# A nanobody against a Cypriniformes CARD domain-containing protein

A phenylalanine on a helix, surrounded by charged side chains, was the most distinctive residue of this site on a CARD domain-containing protein from Cypriniformes. The binder was a nanobody (VHH). All structures and binding effects here are computational estimates that experiments would have to confirm.

Target sequence: ATVSLFTGAEFVEKHRTELISRVSLVEPIADDMKPLIGEEKYQMILNSGTRQAQMRALLDFLTTSKLKENLYQSLVKHERFLVEDLEDSE

Starting nanobody: EVQLVESGGGLVQPGGSLRLSCAASGFTGKMGIMSWVRQAPGKGLEWVAVIGSSGTLTDYVDSVKGRFTISRDNAKKSLYLQMNSLRAEDTAVYYCARLVYYLSDGSFDDIDVRGQGTLVTVSS

Predicted starting complex, target first:
Amino acid sequence: ATVSLFTGAEFVEKHRTELISRVSLVEPIADDMKPLIGEEKYQMILNSGTRQAQMRALLDFLTTSKLKENLYQSLVKHERFLVEDLEDSE
Amino acid sequence: EVQLVESGGGLVQPGGSLRLSCAASGFTGKMGIMSWVRQAPGKGLEWVAVIGSSGTLTDYVDSVKGRFTISRDNAKKSLYLQMNSLRAEDTAVYYCARLVYYLSDGSFDDIDVRGQGTLVTVSS
């Protein structure tokens, strides 16, 4: 049997609004993503003021499903209760 | 409106056990992430335990790991805290709360404490 290779990317796309409003540990997540998005974008995220603005900036930089899948793995690591809560609603 | 009612507190000797209950009403949807917090006399609120919306994920403050167990019954909209091997430092008013999110340093933000709590006194 074959399973979807990008179910985490689908999660990120589906729950954009909730991730912006509810993720609290944005800096650790940005740290995980830094090798993938680069130093310039990393600094733009950290300099965005509020946690909500930082998360919005991070999500705006994720142009591929592979980047979104990597975000999903970071969310599972740092925000496991939120991820479970959002997955349970679907 | 959402109501949370705690019960099960009392006076117990060190080493004893108590089981706290929290009954929720007024929810139009799921209860989501829930927690127990406590306030010892003259102290601020301390987070004790958290449970994910399905009941599978749990976490505890280090001082209660191995002694306390959080659980939930979503059909009854109820939350529980089994407290074993109680110590004097566990004396506090215990509240259940709906947690918007959990902070990794053991602190919490946007937590909604709405009940009167239930007093647990651990004394000889």

Residues are numbered sequentially along each chain, without an antibody scheme, and belong to the binder unless assigned to the target. At the start, CDR1 and CDR2 met the target helix carrying that phenylalanine, F81, along with R80, E84, D85 and D88. CDR3 reached target S24 and R51.

## CDR2 and the target helix

The first mutant combined S54->L, T58->R and Y102->F. S54 had hydrogen-bonded to target E84 through both backbone and side chain, while T58 had only grazed target R80 and F81, and Y102 target S24. Next to the starting design, the mutant was predicted to bind about equally well, and it was not kept. L54 retained the backbone bond and lay against target E84 and D88, and F102 met target F81. The added packing may have offset the lost side-chain bond.

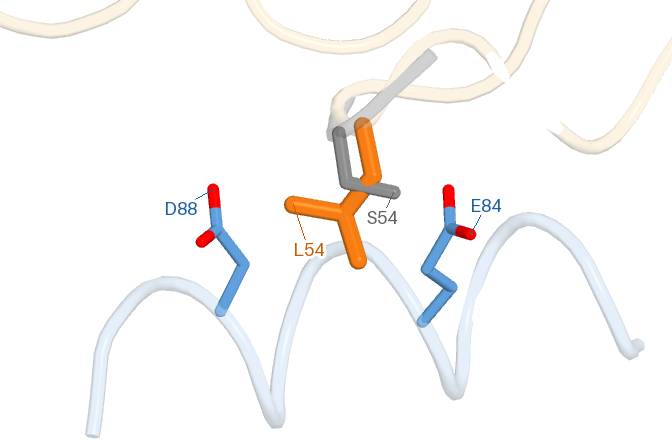
S54->L beside target E84 and D88, with the old side chain gray, the new one orange and target residues blue. The close-ups each come from a single predicted structure, whose polar contacts are dashed; the discussion ignores those that don't recur across predictions.

V50->Y and L57->E replaced two side chains resting on target F81, of which L57 also touched target R80 and E84. This mutant behaved in the model as a severely compromised binder and had no reliable pose. Tyrosine may have crowded the phenylalanine, and glutamate would have brought a negative charge close to target E84.

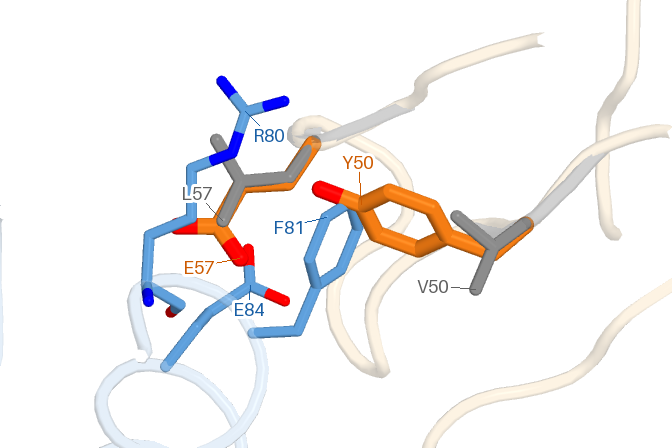
L57->E and V50->Y, overlaid on the earlier pose, with target R80, F81 and E84.

S53->R, T58->V and V100->E came next. S53 had hydrogen-bonded to target E84 and D85, whereas T58 had skimmed the helix and V100 target R22. With these substitutions, predicted binding went down. The pose was uncertain, so contacts could not explain the loss.

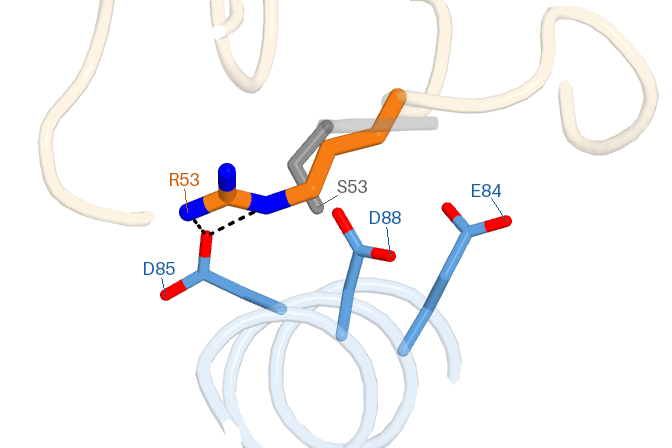
S53->R with target E84, D85 and D88.

## CDR3 and the target loop

L103->D and D109->P changed a leucine lying against target S24 and an aspartate salt-bridged to target R51. The computed outcome was a gain in binding, and this became the best design so far. D103 hydrogen-bonded to target S24 and touched target L25, though it sat near the like charge of target E79. P109 made no lasting contact, V100 settled against target R22, and S53 lost its bond to target D85. A polar partner for the target serine or a stiffer CDR3 could have helped, but the two effects were not separated.

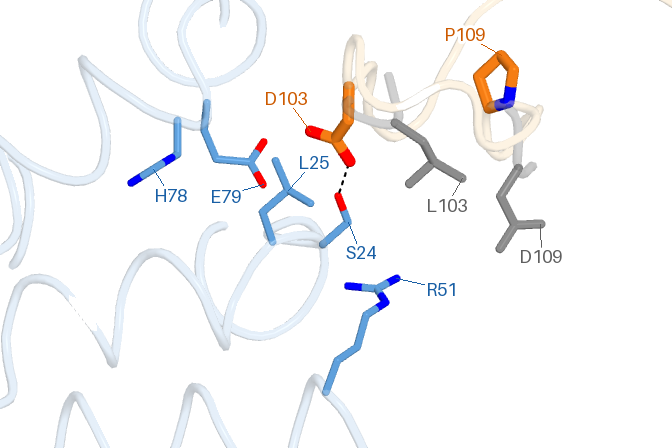
L103->D and D109->P with target S24, L25, R51, H78 and E79.

On that background, V50->W and Y102->F altered two residues then in contact with target F81, while D103->L restored leucine beside target S24 and L25. Predicted affinity fell sharply relative to the best design so far, and no dependable pose emerged. Both aromatic replacements of V50 had now accompanied large losses, suggesting limited room there, although neither was made alone.

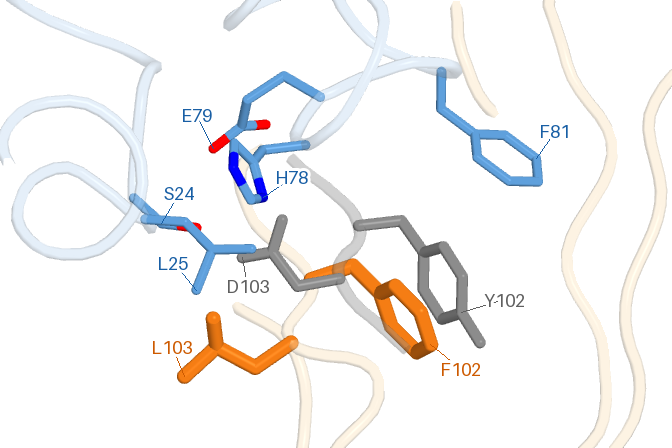
D103->L and Y102->F, overlaid on the earlier pose, with target S24, L25, H78, E79 and F81.

## CDR2, CDR3 and the target's charged residues

G52->R and Y101->S replaced a glycine just within reach of target F81 and E84 and a tyrosine lying across target S24 and R51. Next to the best design so far, this mutant was predicted to bind far worse. It could not be placed with confidence. Arginine may not have fitted where glycine approached the helix, and the lost tyrosine packing may also have contributed.

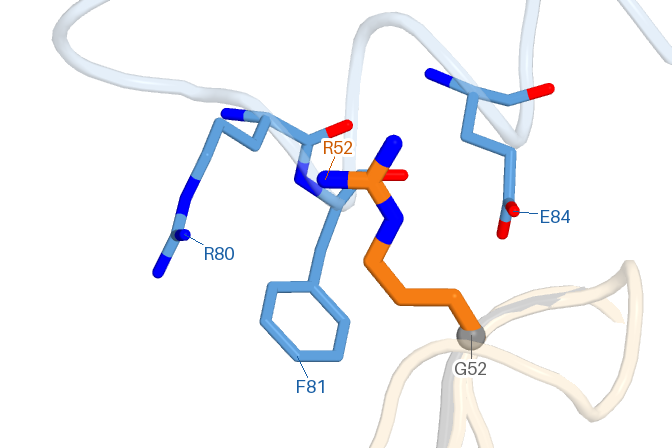
G52->R, overlaid on the earlier pose, with target R80, F81 and E84.

Another mutant carried T56->R, V100->H and D110->G. T56 had hydrogen-bonded to target E84, V100 had held target R22 by packing and a backbone hydrogen bond, and D110 had brushed target R51. It behaved as an improved binder in the model, and all three substitutions were carried forward. R56 formed a salt bridge with target E84, and H100 kept the valine's contacts while adding a hydrogen bond to target S21. G110 had no stable contact, but Y101 gained packing against target R22 and D105 against target L25, and D103 was no longer close to target E79. Better charge pairing and the added hydrogen bond plausibly shared the credit.

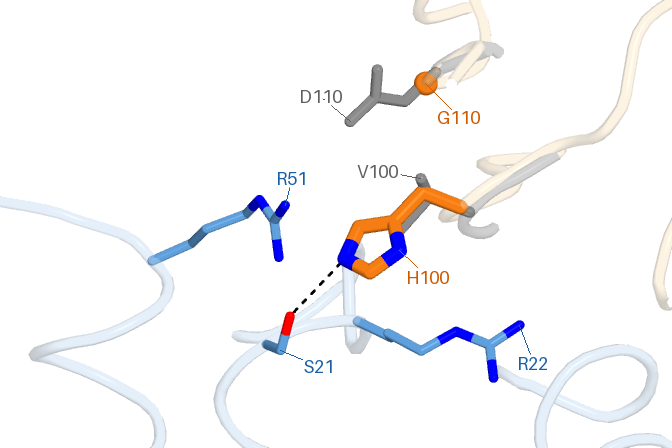
V100->H and D110->G with target S21, R22 and R51.

V50->M and H100->Y changed the valine on target F81 and the histidine on target S21 and R22. Modelled binding went down. M50 still touched the phenylalanine and Y100 still bonded to target S21, but the backbone bond to target R22 disappeared. Y102 also left target F81, and D103 and D105 left target L25, suggesting that the larger side chains had displaced CDR3.

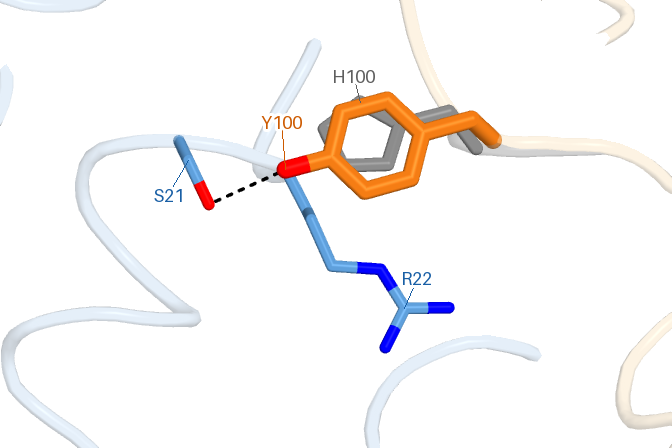
H100->Y with target S21 and R22.

## Around target F81 and its acidic neighbours

L57->V and Y102->L altered the leucine spanning target R80, F81 and E84 and the tyrosine against target F81. The predicted outcome was a large loss of binding. V57 reached only the phenylalanine. L102 still touched it and added a backbone bond to target S24, while D59 gained a salt bridge to target R80 and D105 lost target L25. The new polar contacts apparently could not make up for shorter reach at 57, the missing ring at 102, or both.

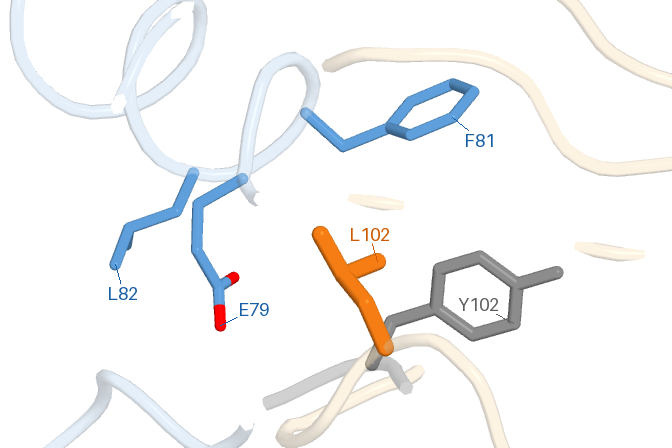
Y102->L with target E79, F81 and L82.

S53->N, L99->I and D105->R were made together. S53 had a backbone bond to target E84 and rested on target D85, L99 grazed target R22, and D105 touched target L25. Computed affinity fell. N53 bonded to target D88 instead, and both it and S54 lacked the former backbone bonds to target E84. I99 stayed marginal, and R105 lay against target L25 and P28. A loosened CDR2 backbone seemed the likeliest cause.

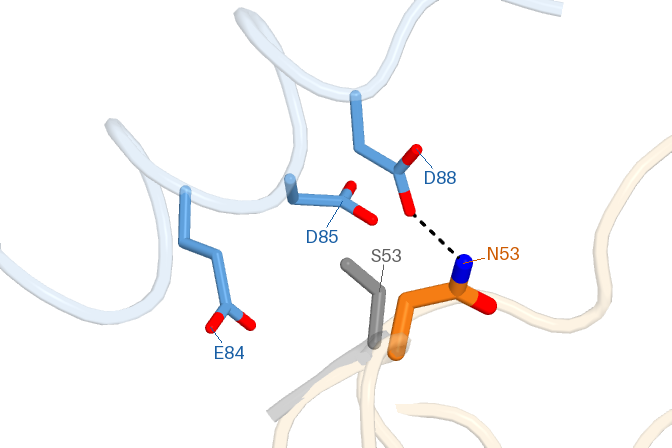
S53->N with target E84, D85 and D88.

G52->P and Y102->W changed the glycine near target F81 and E84 and the tyrosine packed against target F81. The mutant behaved as a much weaker binder in the prediction, with no trustworthy pose. Proline may have distorted CDR2, or tryptophan may have been too bulky beside the phenylalanine.

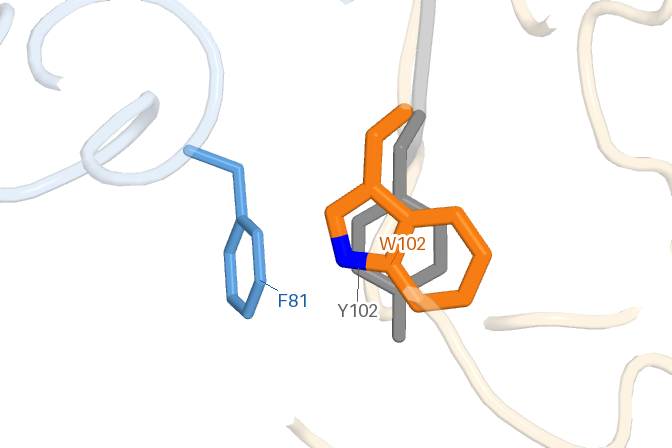
Y102->W with target F81.

## CDR1 and CDR2 along the helix

K30->N, I33->V and R56->N followed. K30 had held target D85 by a salt bridge and a bond to its backbone, and had touched target D88. I33 had covered target F81 and D85, and R56 had paired with target E84. Predicted binding dropped steeply, and the pose was unresolved. Removing two positive charges opposite an acidic helix was a plausible cause, as was trimming the side chain at 33.

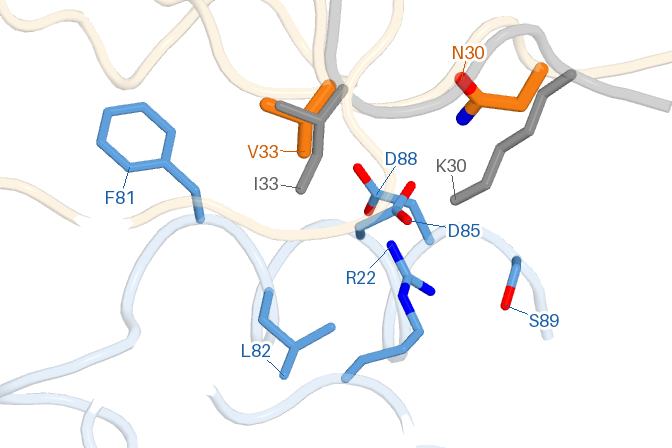
I33->V and K30->N with target R22, F81, L82, D85, D88 and S89.

I51->M and L99->D involved residues that had scarcely reached target F81 and R22, respectively. The computed outcome was a large loss of binding. M51 remained peripheral and D99 made no persistent contact. Although S53 regained its bond to target D85, H100 lost its bond to target S21 and its packing on target R22, and Y101 left target S24. The damage looked indirect, perhaps because a charge at the base of CDR3 unsettled the loop.

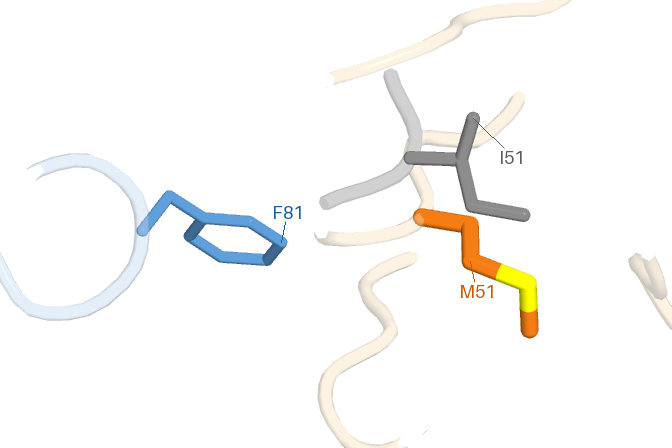
I51->M with target F81.

S53->Y and D59->W put aromatic rings in place of the serine on target E84 and D85 and an aspartate at the edge of target F81. Expected affinity fell far below that of the best design so far. No reliable pose was available, but every larger residue tried at 53 had accompanied a loss, consistent with a tight fit against the helix.

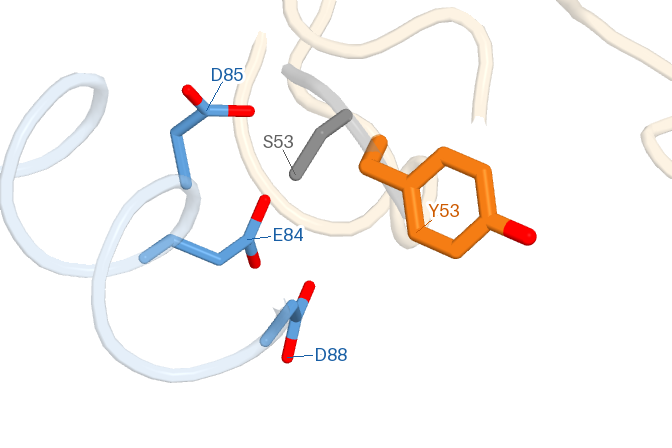
S53->Y with target E84, D85 and D88.

## Position 101 and the target arginines

Y101->T, S104->P and P109->D changed a tyrosine touching target R22, S24 and R51 and two residues without stable target contacts. Next to the best design so far, this mutant was predicted to bind better, and it was carried forward. T101 touched only target R22, P104 grazed target L25, D109 made no lasting contact, and D105 lost target L25. These contacts did not explain the gain, which may have come from the shape of CDR3.

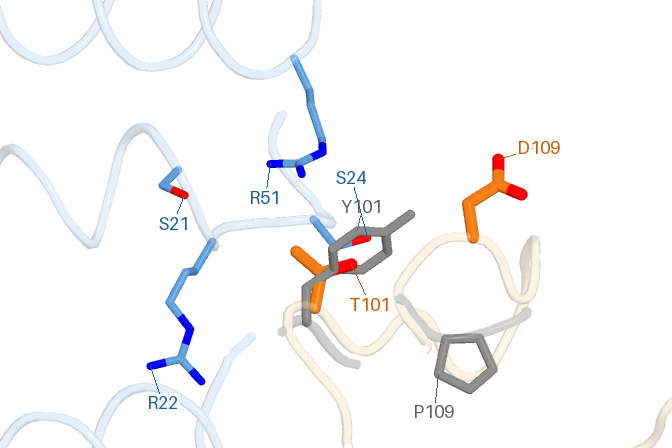
Y101->T and P109->D with target S21, R22, S24 and R51.

R56->K, L57->I and T101->Y replaced an arginine by then bridging target E84 and D88, the leucine across target R80, F81 and E84, and the threonine on target R22. In the model, the mutant behaved much like the best design so far and did not replace it. K56 lost the salt bridges, but I57 kept the leucine's contacts and Y101 regained target S24 and R51. T58 added a backbone bond to target R80 and P104 settled on target L25, so gains and losses may have cancelled.

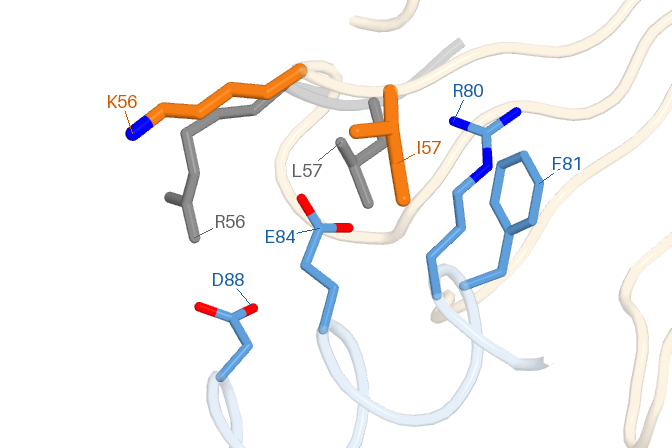
L57->I and R56->K with target R80, F81, E84 and D88.

## The whole interface

The best design overall carried T56->R, V100->H, Y101->T, L103->D, S104->P and D110->G, with position 109 back at aspartate. It was predicted to bind far better than the start, and its interface was modelled with confidence.

Final nanobody: EVQLVESGGGLVQPGGSLRLSCAASGFTGKMGIMSWVRQAPGKGLEWVAVIGSSGRLTDYVDSVKGRFTISRDNAKKSLYLQMNSLRAEDTAVYYCARLHTYDPDGSFDGIDVRGQGTLVTVSS

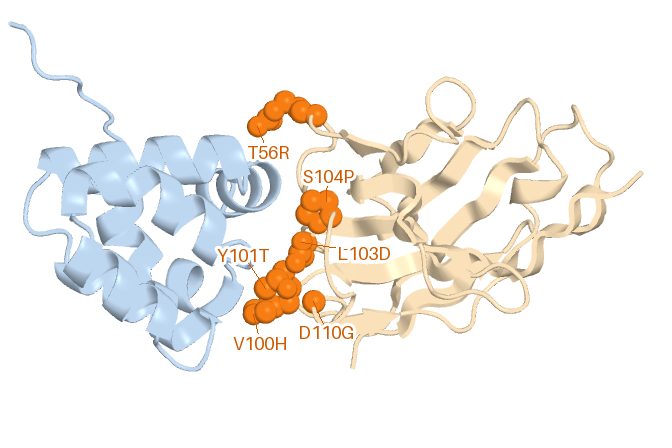
The final complex, with the target pale blue, the binder pale orange and side chains that differ from the start as orange spheres.

The predictions favored a close hydrophobic fit around target F81: I33, a compact V50, leucine or isoleucine at 57, and tyrosine or possibly phenylalanine at 102. Along the acidic helix, they favored positive K30 and R56 facing target E84, D85 and D88, with small residues at 52 and 53 where the CDR2 backbone approached target E84. D59 complemented target R80. In CDR3, the preferred combination placed H100 on target S21 and R22, T101 on target R22, and D103 by target L25, and it needed no salt bridge to target R51.

The predictions disfavored mutants with added bulk at 50 or 53, a replaced G52, valine or glutamate at 57, leucine or tryptophan at 102, aspartate at 99, or neutral residues at both 30 and 56. Because substitutions always came in groups, each of these preferences remained an inference.